Designing a nanobody against a DUF2218 domain-containing protein

The target is a DUF2218 domain-containing protein from Myxococcota, and the sequence used here may be a single domain of it. The site is mostly helical and spans two stretches of the chain, both rich in acidic residues with hydrophobic ones among them. The binder is a 123-residue nanobody (VHH), numbered sequentially along the chain rather than by an antibody scheme.

Target sequence: MQQAIIRYAGSYRYDHRAALDRALAVAREQIDLEDDLATLGGGWMRCFVMRGTTVTIELAIPAVAELRFAAAEVFETLSRTAIDGLVEGKIGEQYVDYYPAGADD

Starting binder sequence: QVQLVESGGGLVQAGGSLRLSCAASGAISIIRYYTWFRQAPGKEREFVAAVSGRTPFTTYLPSVKGRFTISRDNAKNTVYLQMSSLKPEDTAVYYCGGLRLGSGDYGDEASYWGQGTQVTVSS

Computed backbone of the complex, before any changes:
């Protein structure tokens, strides 16, 4: 009945700031305006906090297909070039999504 | 309106391969993600794979990753599901779905559905 929430949390570290900036630029192009409106934190990019060569993520969105696919696309983009880190998605206490760094498979 | 029509289902022996097609017509530019779902008798409908309507992004149910490949051919407005190394547990009706851009229907698994195509994998 009620709308379940999926919470993504974690971080990625990059070799240098330019690599981080490139990954975020690609990820930003994958986020629609409507995705931002669905966020509990005022927009997806506001939930990505940069510090040095690390981006920290705390994103809460409705656990619905379109938004979960968009999140998968974003985190696969961020993880692809990260040298370290992990983002995980949870519904309640159940882990449902896993995006480790360096998953260039 | 968007129309989705599946084809390519059939009977195949375990270990075999099939390619499912989903022909899309109508206002298809509004489709953000194309999806495949399946439903076996007595079970809930299960996500299988998705592909973005605008980028190369794909994602898969873990149990089919490495065996199934989703793709699309924009010239033919068709989405494919190439299934390999098929197992009896892959037996189901397979449905093509489309998720609409900016629909506000974030609660649904798809905005548009096809009629389904039966896949039966014999041992």

All structures and binding effects described here are inferred by computation, and none has been observed experimentally.

In the starting design, binder residues Y33, T35, F47, A50, T59 and L99 surround the target's F69. Binder R32 forms salt bridges with target D32, D35 and E66, and binder Y106 rests against target V64 and E66. Each trial mutates the working design, meaning the best one so far, and is compared with it. Mutations always refer to the binder.

Trial 1 is R100S, in CDR3, where the arginine only grazes target E66. After R100S, the binder likely binds more loosely, and the mutation is dropped. The variant has no reliably modelled pose. So slight a contact does not explain the result, though the arginine may support the loop or offer useful positive charge near an acidic surface.

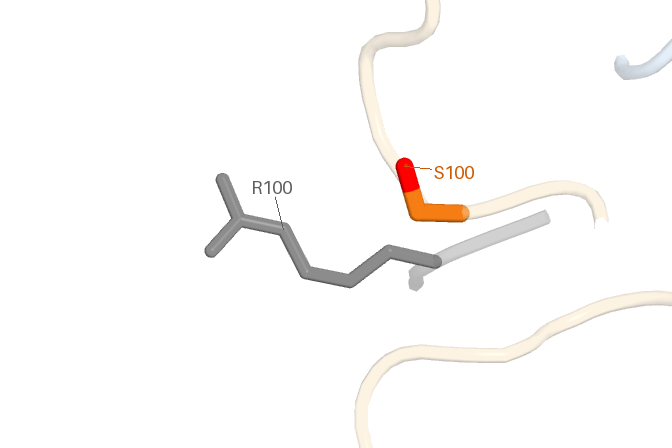
R100S, with no target residue near enough to draw; close-ups show the old side chain in gray, the new one in orange and target residues in blue. These views use one predicted model apiece and draw its polar contacts as dashes; only those that persist from model to model count as bonds in the text.

Trial 2 is R54N+T59S+L99Y+E109P. R54 forms a salt bridge with target D32, T59 touches target F69, L99 lies against target A65, E66 and F69, and E109 brushes target A65. The variant is predicted to engage the target far less strongly than the working design and is set aside. Its placement is uncertain. Tyrosine could crowd the space beside target F69, or proline could distort CDR3, but the mutations cannot be judged separately.

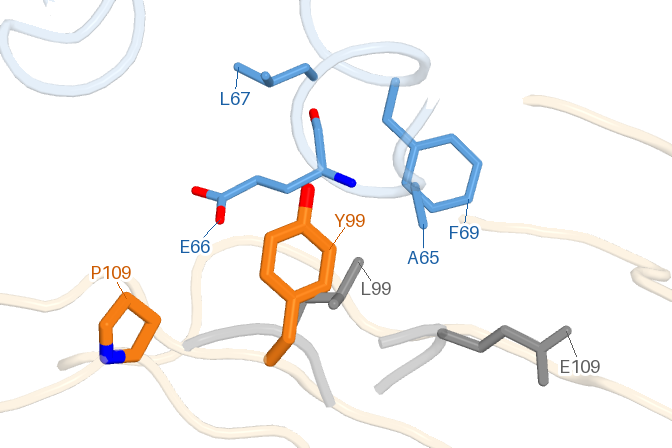
L99Y and E109P overlaid on the earlier design's pose, with target A65, E66, L67 and F69.

Trial 3 is Y33H+T55H. Y33, in CDR1, rests on target F69 and hydrogen bonds to target E73 and the backbone of A70. T55, in CDR2, also hydrogen bonds to E73. With this pair included, the binder is expected to fall far short of the working design, so neither is kept. No dependable pose emerges. Histidine may fail to reproduce the reach and geometry of the original hydroxyl groups at either position.

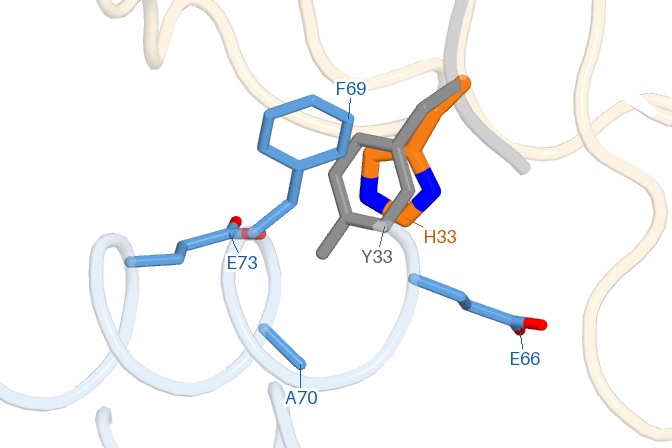
Y33H overlaid on the earlier design's pose, with target E66, F69, A70 and E73.

Trial 4 is R54K+L99I, which alters the salt bridge to target D32 and the side chain lying against target A65, E66 and F69. The pair appears beneficial to predicted binding and enters the working design. I99 keeps the leucine's contacts, while K54 makes no lasting contact. Binder R32 gains a hydrogen bond to target Q30, contact with L33 and a salt bridge to E34. The benefit may come from isoleucine's branched shape or from these R32 contacts, and neither mutation is tested alone.

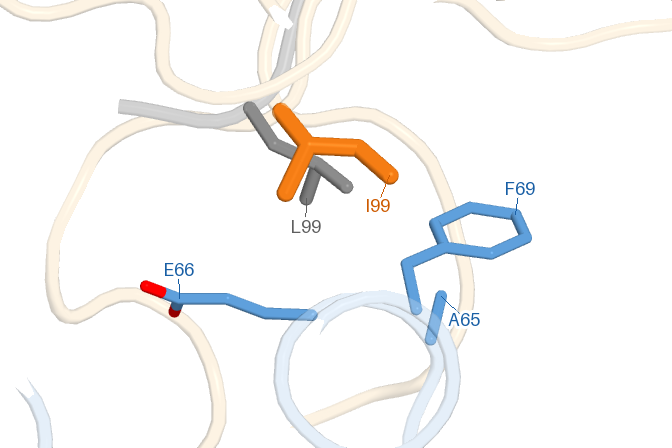
L99I with target A65, E66 and F69.

Trial 5 is Y33F+F57I. Y33 bonds to target A70 and E73 while touching F69, and F57, in CDR2, lies across target A72, E73 and E76. The predicted binding call is much weaker than the working design, which stays as it is. The variant cannot be placed with confidence. It lacks both the tyrosine hydroxyl and the flat ring at 57, and either loss could loosen its hold around target E73.

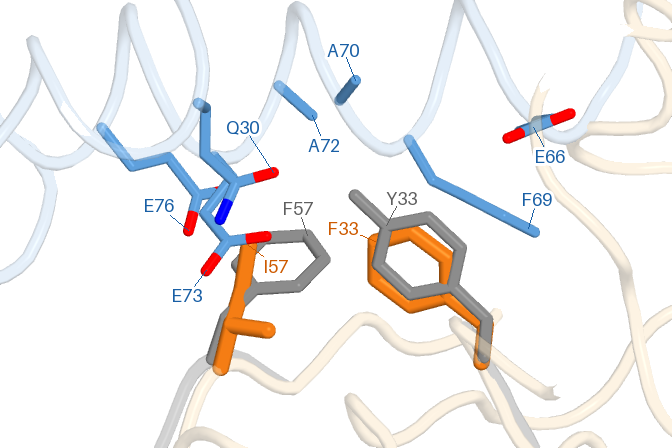
F57I and Y33F overlaid on the earlier design's pose, with target Q30, E66, F69, A70, A72, E73 and E76.

Trial 6 is G102K, at a CDR3 glycine whose backbone hydrogen bonds to target E66. The computed outcome is strongly negative for binding, and the glycine stays. There is no trustworthy pose to inspect. Lysine would seem to suit the nearby acids, but the loop as it stands may need glycine's flexibility or lack room for a side chain.

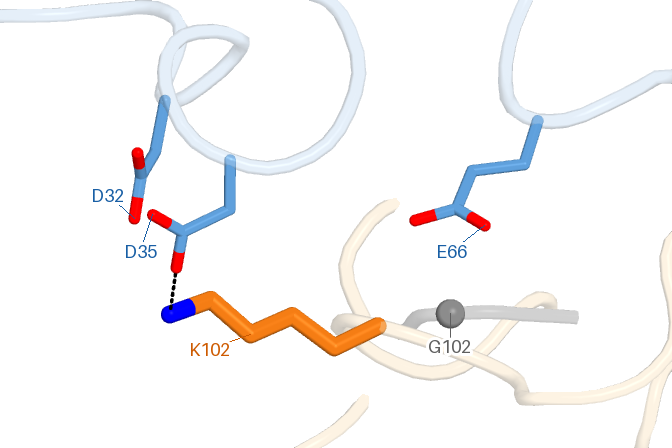
G102K with target D32, D35 and E66.

Trial 7 is F57S, replacing the ring that covers target A72, E73 and E76. After F57S, the binder likely binds far more loosely, so the mutation is discarded. The pose is again unresolved. Serine is probably too small to cover the alanine and the nonpolar stems of the glutamates. This lone mutation shows that F57 matters to the prediction, and suggests that its loss contributes in trial 5.

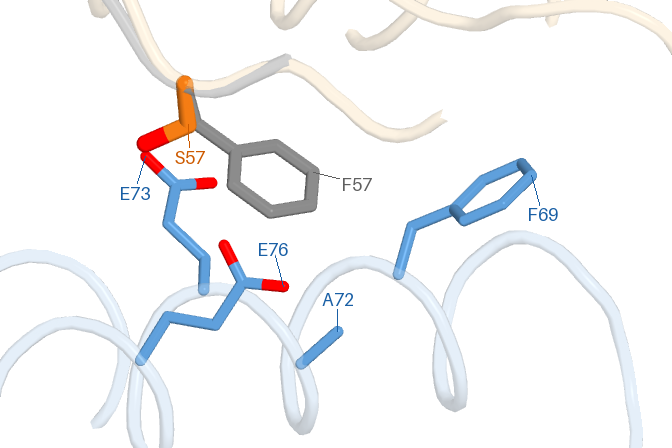
F57S overlaid on the earlier design's pose, with target F69, A72, E73 and E76.

Trial 8 is K54R+L101K+G104Y+D105L. K54 and D105 have no stable partners on the target, L101 touches target L33, and the backbone of G104 hydrogen bonds to target E66. The variant is predicted to engage the target more strongly and becomes the working design.

The restored R54 forms a salt bridge with target D32 and hydrogen bonds to the backbone of Q30. K101 pairs with target D32 and D35, and L105 meets target T39. Y104 keeps the backbone bond, hydrogen bonds to target D36 and lies against V64, E66 and L67. Binder R32 gives up the contacts it gained in trial 4. A better charge match and a ring linking both stretches of the site are plausible reasons, though this trial cannot divide the credit.

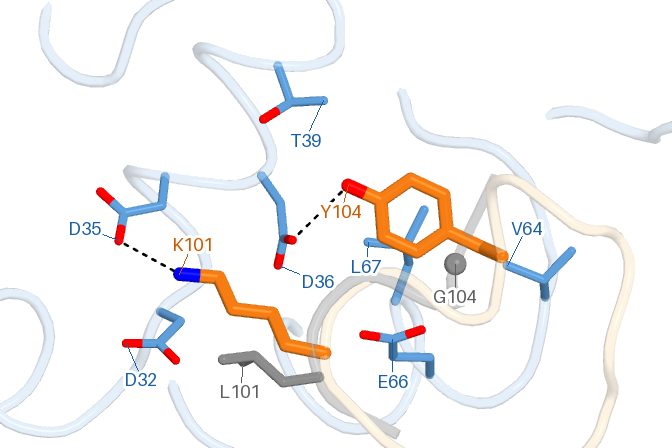
G104Y and L101K with target D32, D35, D36, T39, V64, E66 and L67.

Trial 9 is G102R+Y104R. Both old residues bond to target E66 through their backbones, and Y104 also contacts target D36, V64 and L67. With both arginines included, the binder is expected to underperform the working design by a wide margin, and they are not retained. No clear pose is found. Extra positive charge is evidently not enough, perhaps because arginine at 104 cannot replace the ring's fit against hydrophobic residues.

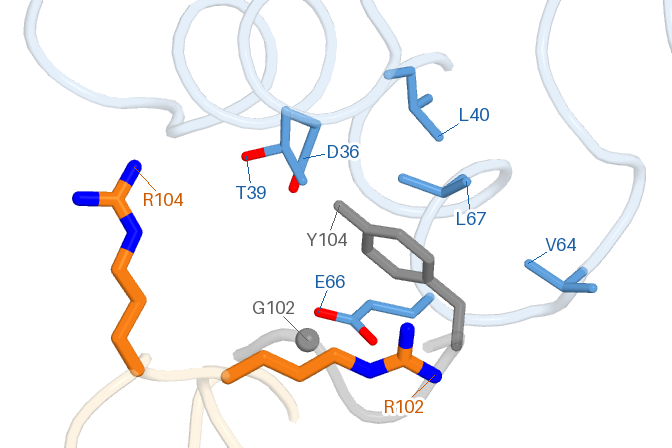
Y104R and G102R overlaid on the earlier design's pose, with target D36, T39, L40, V64, E66 and L67.

Trial 10 is P56D, at a CDR2 proline with no persistent target contact. P56D appears beneficial to predicted binding and is carried forward. The aspartate makes no lasting contact either, so contacts do not explain the gain. Removing proline's backbone constraint might help the neighboring T55 and F57 settle.

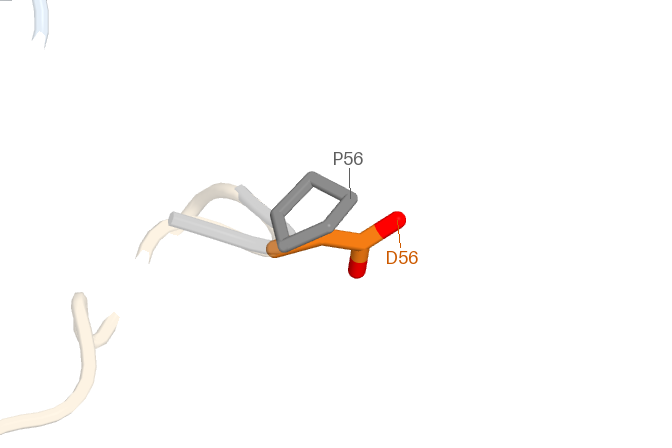
P56D, with no target residue near enough to draw.

Trial 11 is G102K, now on the working design that includes the mutations of trials 8 and 10. The glycine still bonds to target E66 through its backbone. The predicted binding call is improved, and K102 joins the working design. It preserves that bond and adds a salt bridge to target D35 and a hydrogen bond to T39, while binder K101 loses its D35 bridge and its close packing with target D32. The contrast with trial 6 suggests that the remodelled loop, perhaps steadied by Y104, can now aim a lysine at the target.

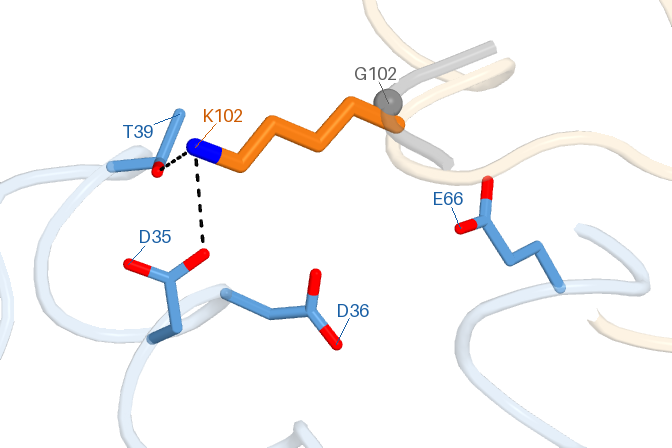
G102K with target D35, D36, T39 and E66.

Trial 12 is Y104N. The tyrosine at this point hydrogen bonds to target D36, lies against L40, E66 and L67, and holds E66 through its backbone. The computed outcome is strongly negative for binding, so Y104 stays. N104 only skims target V64 and E66, and the binder shifts. Its R54 and K101 lose their salt bridges to target D32, and its F57 leaves target F69. The large ring probably anchors the whole pose in a way that a small polar side chain cannot.

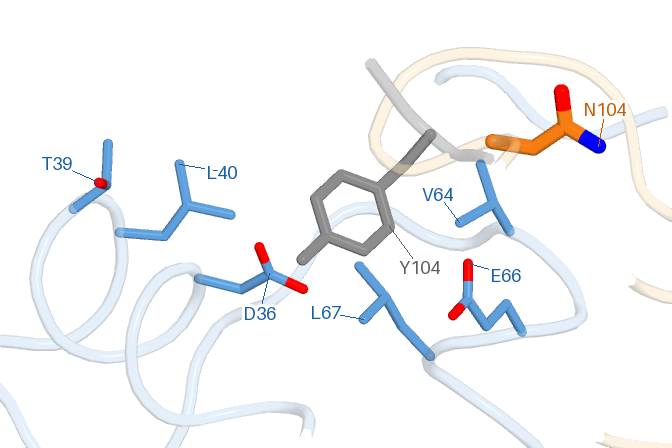
Y104N with target D36, T39, L40, V64, E66 and L67.

Trial 13 is Y33A+K102L+S103N+Y104H. Y33 contacts target F69, A70 and E73, K102 holds target D35 and T39, and Y104 spans target D36 to L67. S103 hydrogen bonds to target E66 through both backbone and side chain. After these mutations, the binder likely binds far more loosely, and none is kept. The variant has no convincing pose. Several anchors change together, so no single one can be blamed.

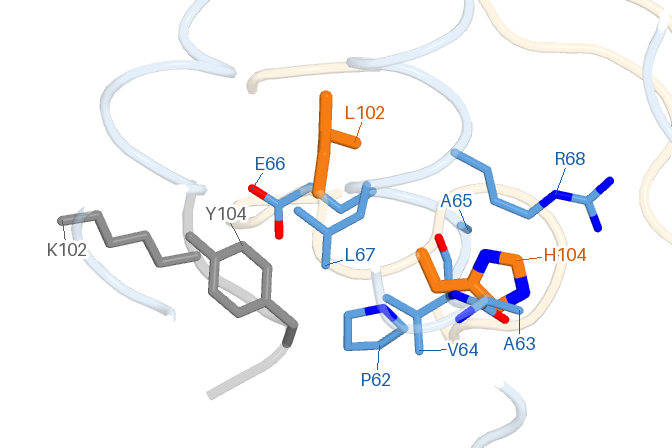
K102L and Y104H overlaid on the earlier design's pose, with target P62, A63, V64, A65, E66, L67 and R68.

Trial 14 is Y33F+R100H. Y33 hydrogen bonds to target A70 and E73 beside F69, while R100 makes only glancing contact with target E66. The variant is predicted to engage the target far less strongly and is set aside. F33 rests against target E66, F69 and A70 without the hydrogen bonds, and H100 still just grazes E66. Binder R32 trades target D36 for D32 and D35, binder K101 loses target D32, and binder F57 loses target F69. The missing hydroxyl is a likely cause, but trial 1 shows that replacing R100 can also be costly.

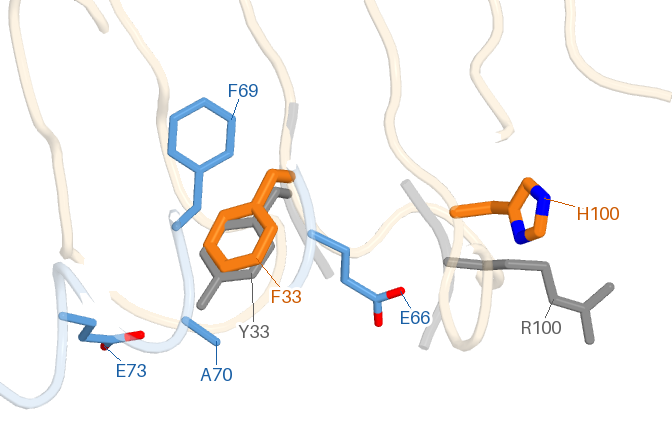
Y33F and R100H with target E66, F69, A70 and E73.

Trial 15 is K101L, at the lysine that forms a salt bridge with target D32. With K101L included, the binder is expected to track the working design closely, and K101 remains. The leucine makes only marginal contact with target E66. The salt bridge seems dispensable, possibly because binder R54 also pairs with target D32.

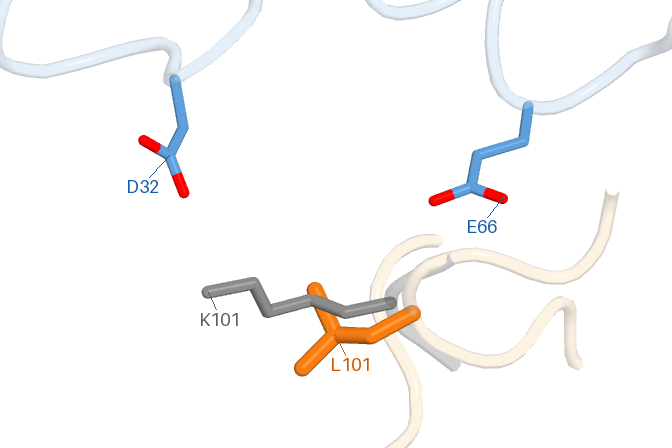
K101L with target D32 and E66.

Trial 16 is K101L+Y104G, removing both that salt bridge and the ring against target D36, L40, E66 and L67. The pair appears highly detrimental to predicted binding and is dropped. G104 has no stable contact, and the pose moves. L101 now lies against target L33, L37, E66 and A70, while binder R32 exchanges target D36 and E66 for Q30 and E73. Since K101L alone changes little, the loss of Y104 is the likely cause, in agreement with trial 12.

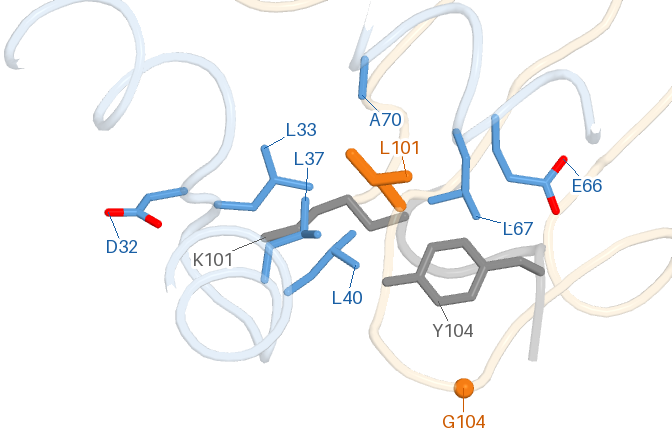
K101L and Y104G with target D32, L33, L37, L40, E66, L67 and A70.

The best design overall is the one from trial 11, carrying P56D+L99I+L101K+G102K+G104Y+D105L, with position 54 back at its original arginine. It is predicted to bind far better than the starting design, and its interface is modelled with confidence.

Final binder sequence: QVQLVESGGGLVQAGGSLRLSCAASGAISIIRYYTWFRQAPGKEREFVAAVSGRTDFTTYLPSVKGRFTISRDNAKNTVYLQMSSLKPEDTAVYYCGGIRKKSYLYGDEASYWGQGTQVTVSS

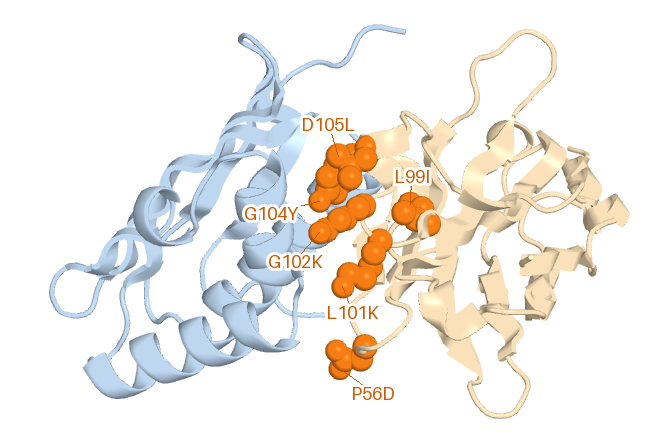
The whole final complex, with the target in pale blue, the binder in pale orange and side chains that differ from the start as orange spheres.

The predictions favor a binder that encloses target F69 and holds both stretches of the site with aromatic side chains. The clearest requirements are F57, covering target A72, E73 and E76, and Y104, reaching target D36, L40 and L67. Tyrosine is also favored at 33, where it joins T55 in bonding to target E73, although it is only ever replaced alongside other mutations. Binder T35, F47, A50, T59 and I99 complete the enclosure of F69, and the backbone of binder residues 102 to 104 holds target E66, helped by the S103 hydroxyl.

Around this core, the predictions favor well-placed positive charge: binder R32 toward target D36 and E66, R54 toward target D32, and K102 toward target D35, the last only in the remodelled loop. Position 101 accepts lysine or leucine, while arginine at 100 and aspartate at 56 are preferred for reasons their contacts do not reveal. The predictions argue against shrinking the rings at 57 and 104, giving up the hydroxyl at 33, or assuming that any added positive charge will suit this acidic surface.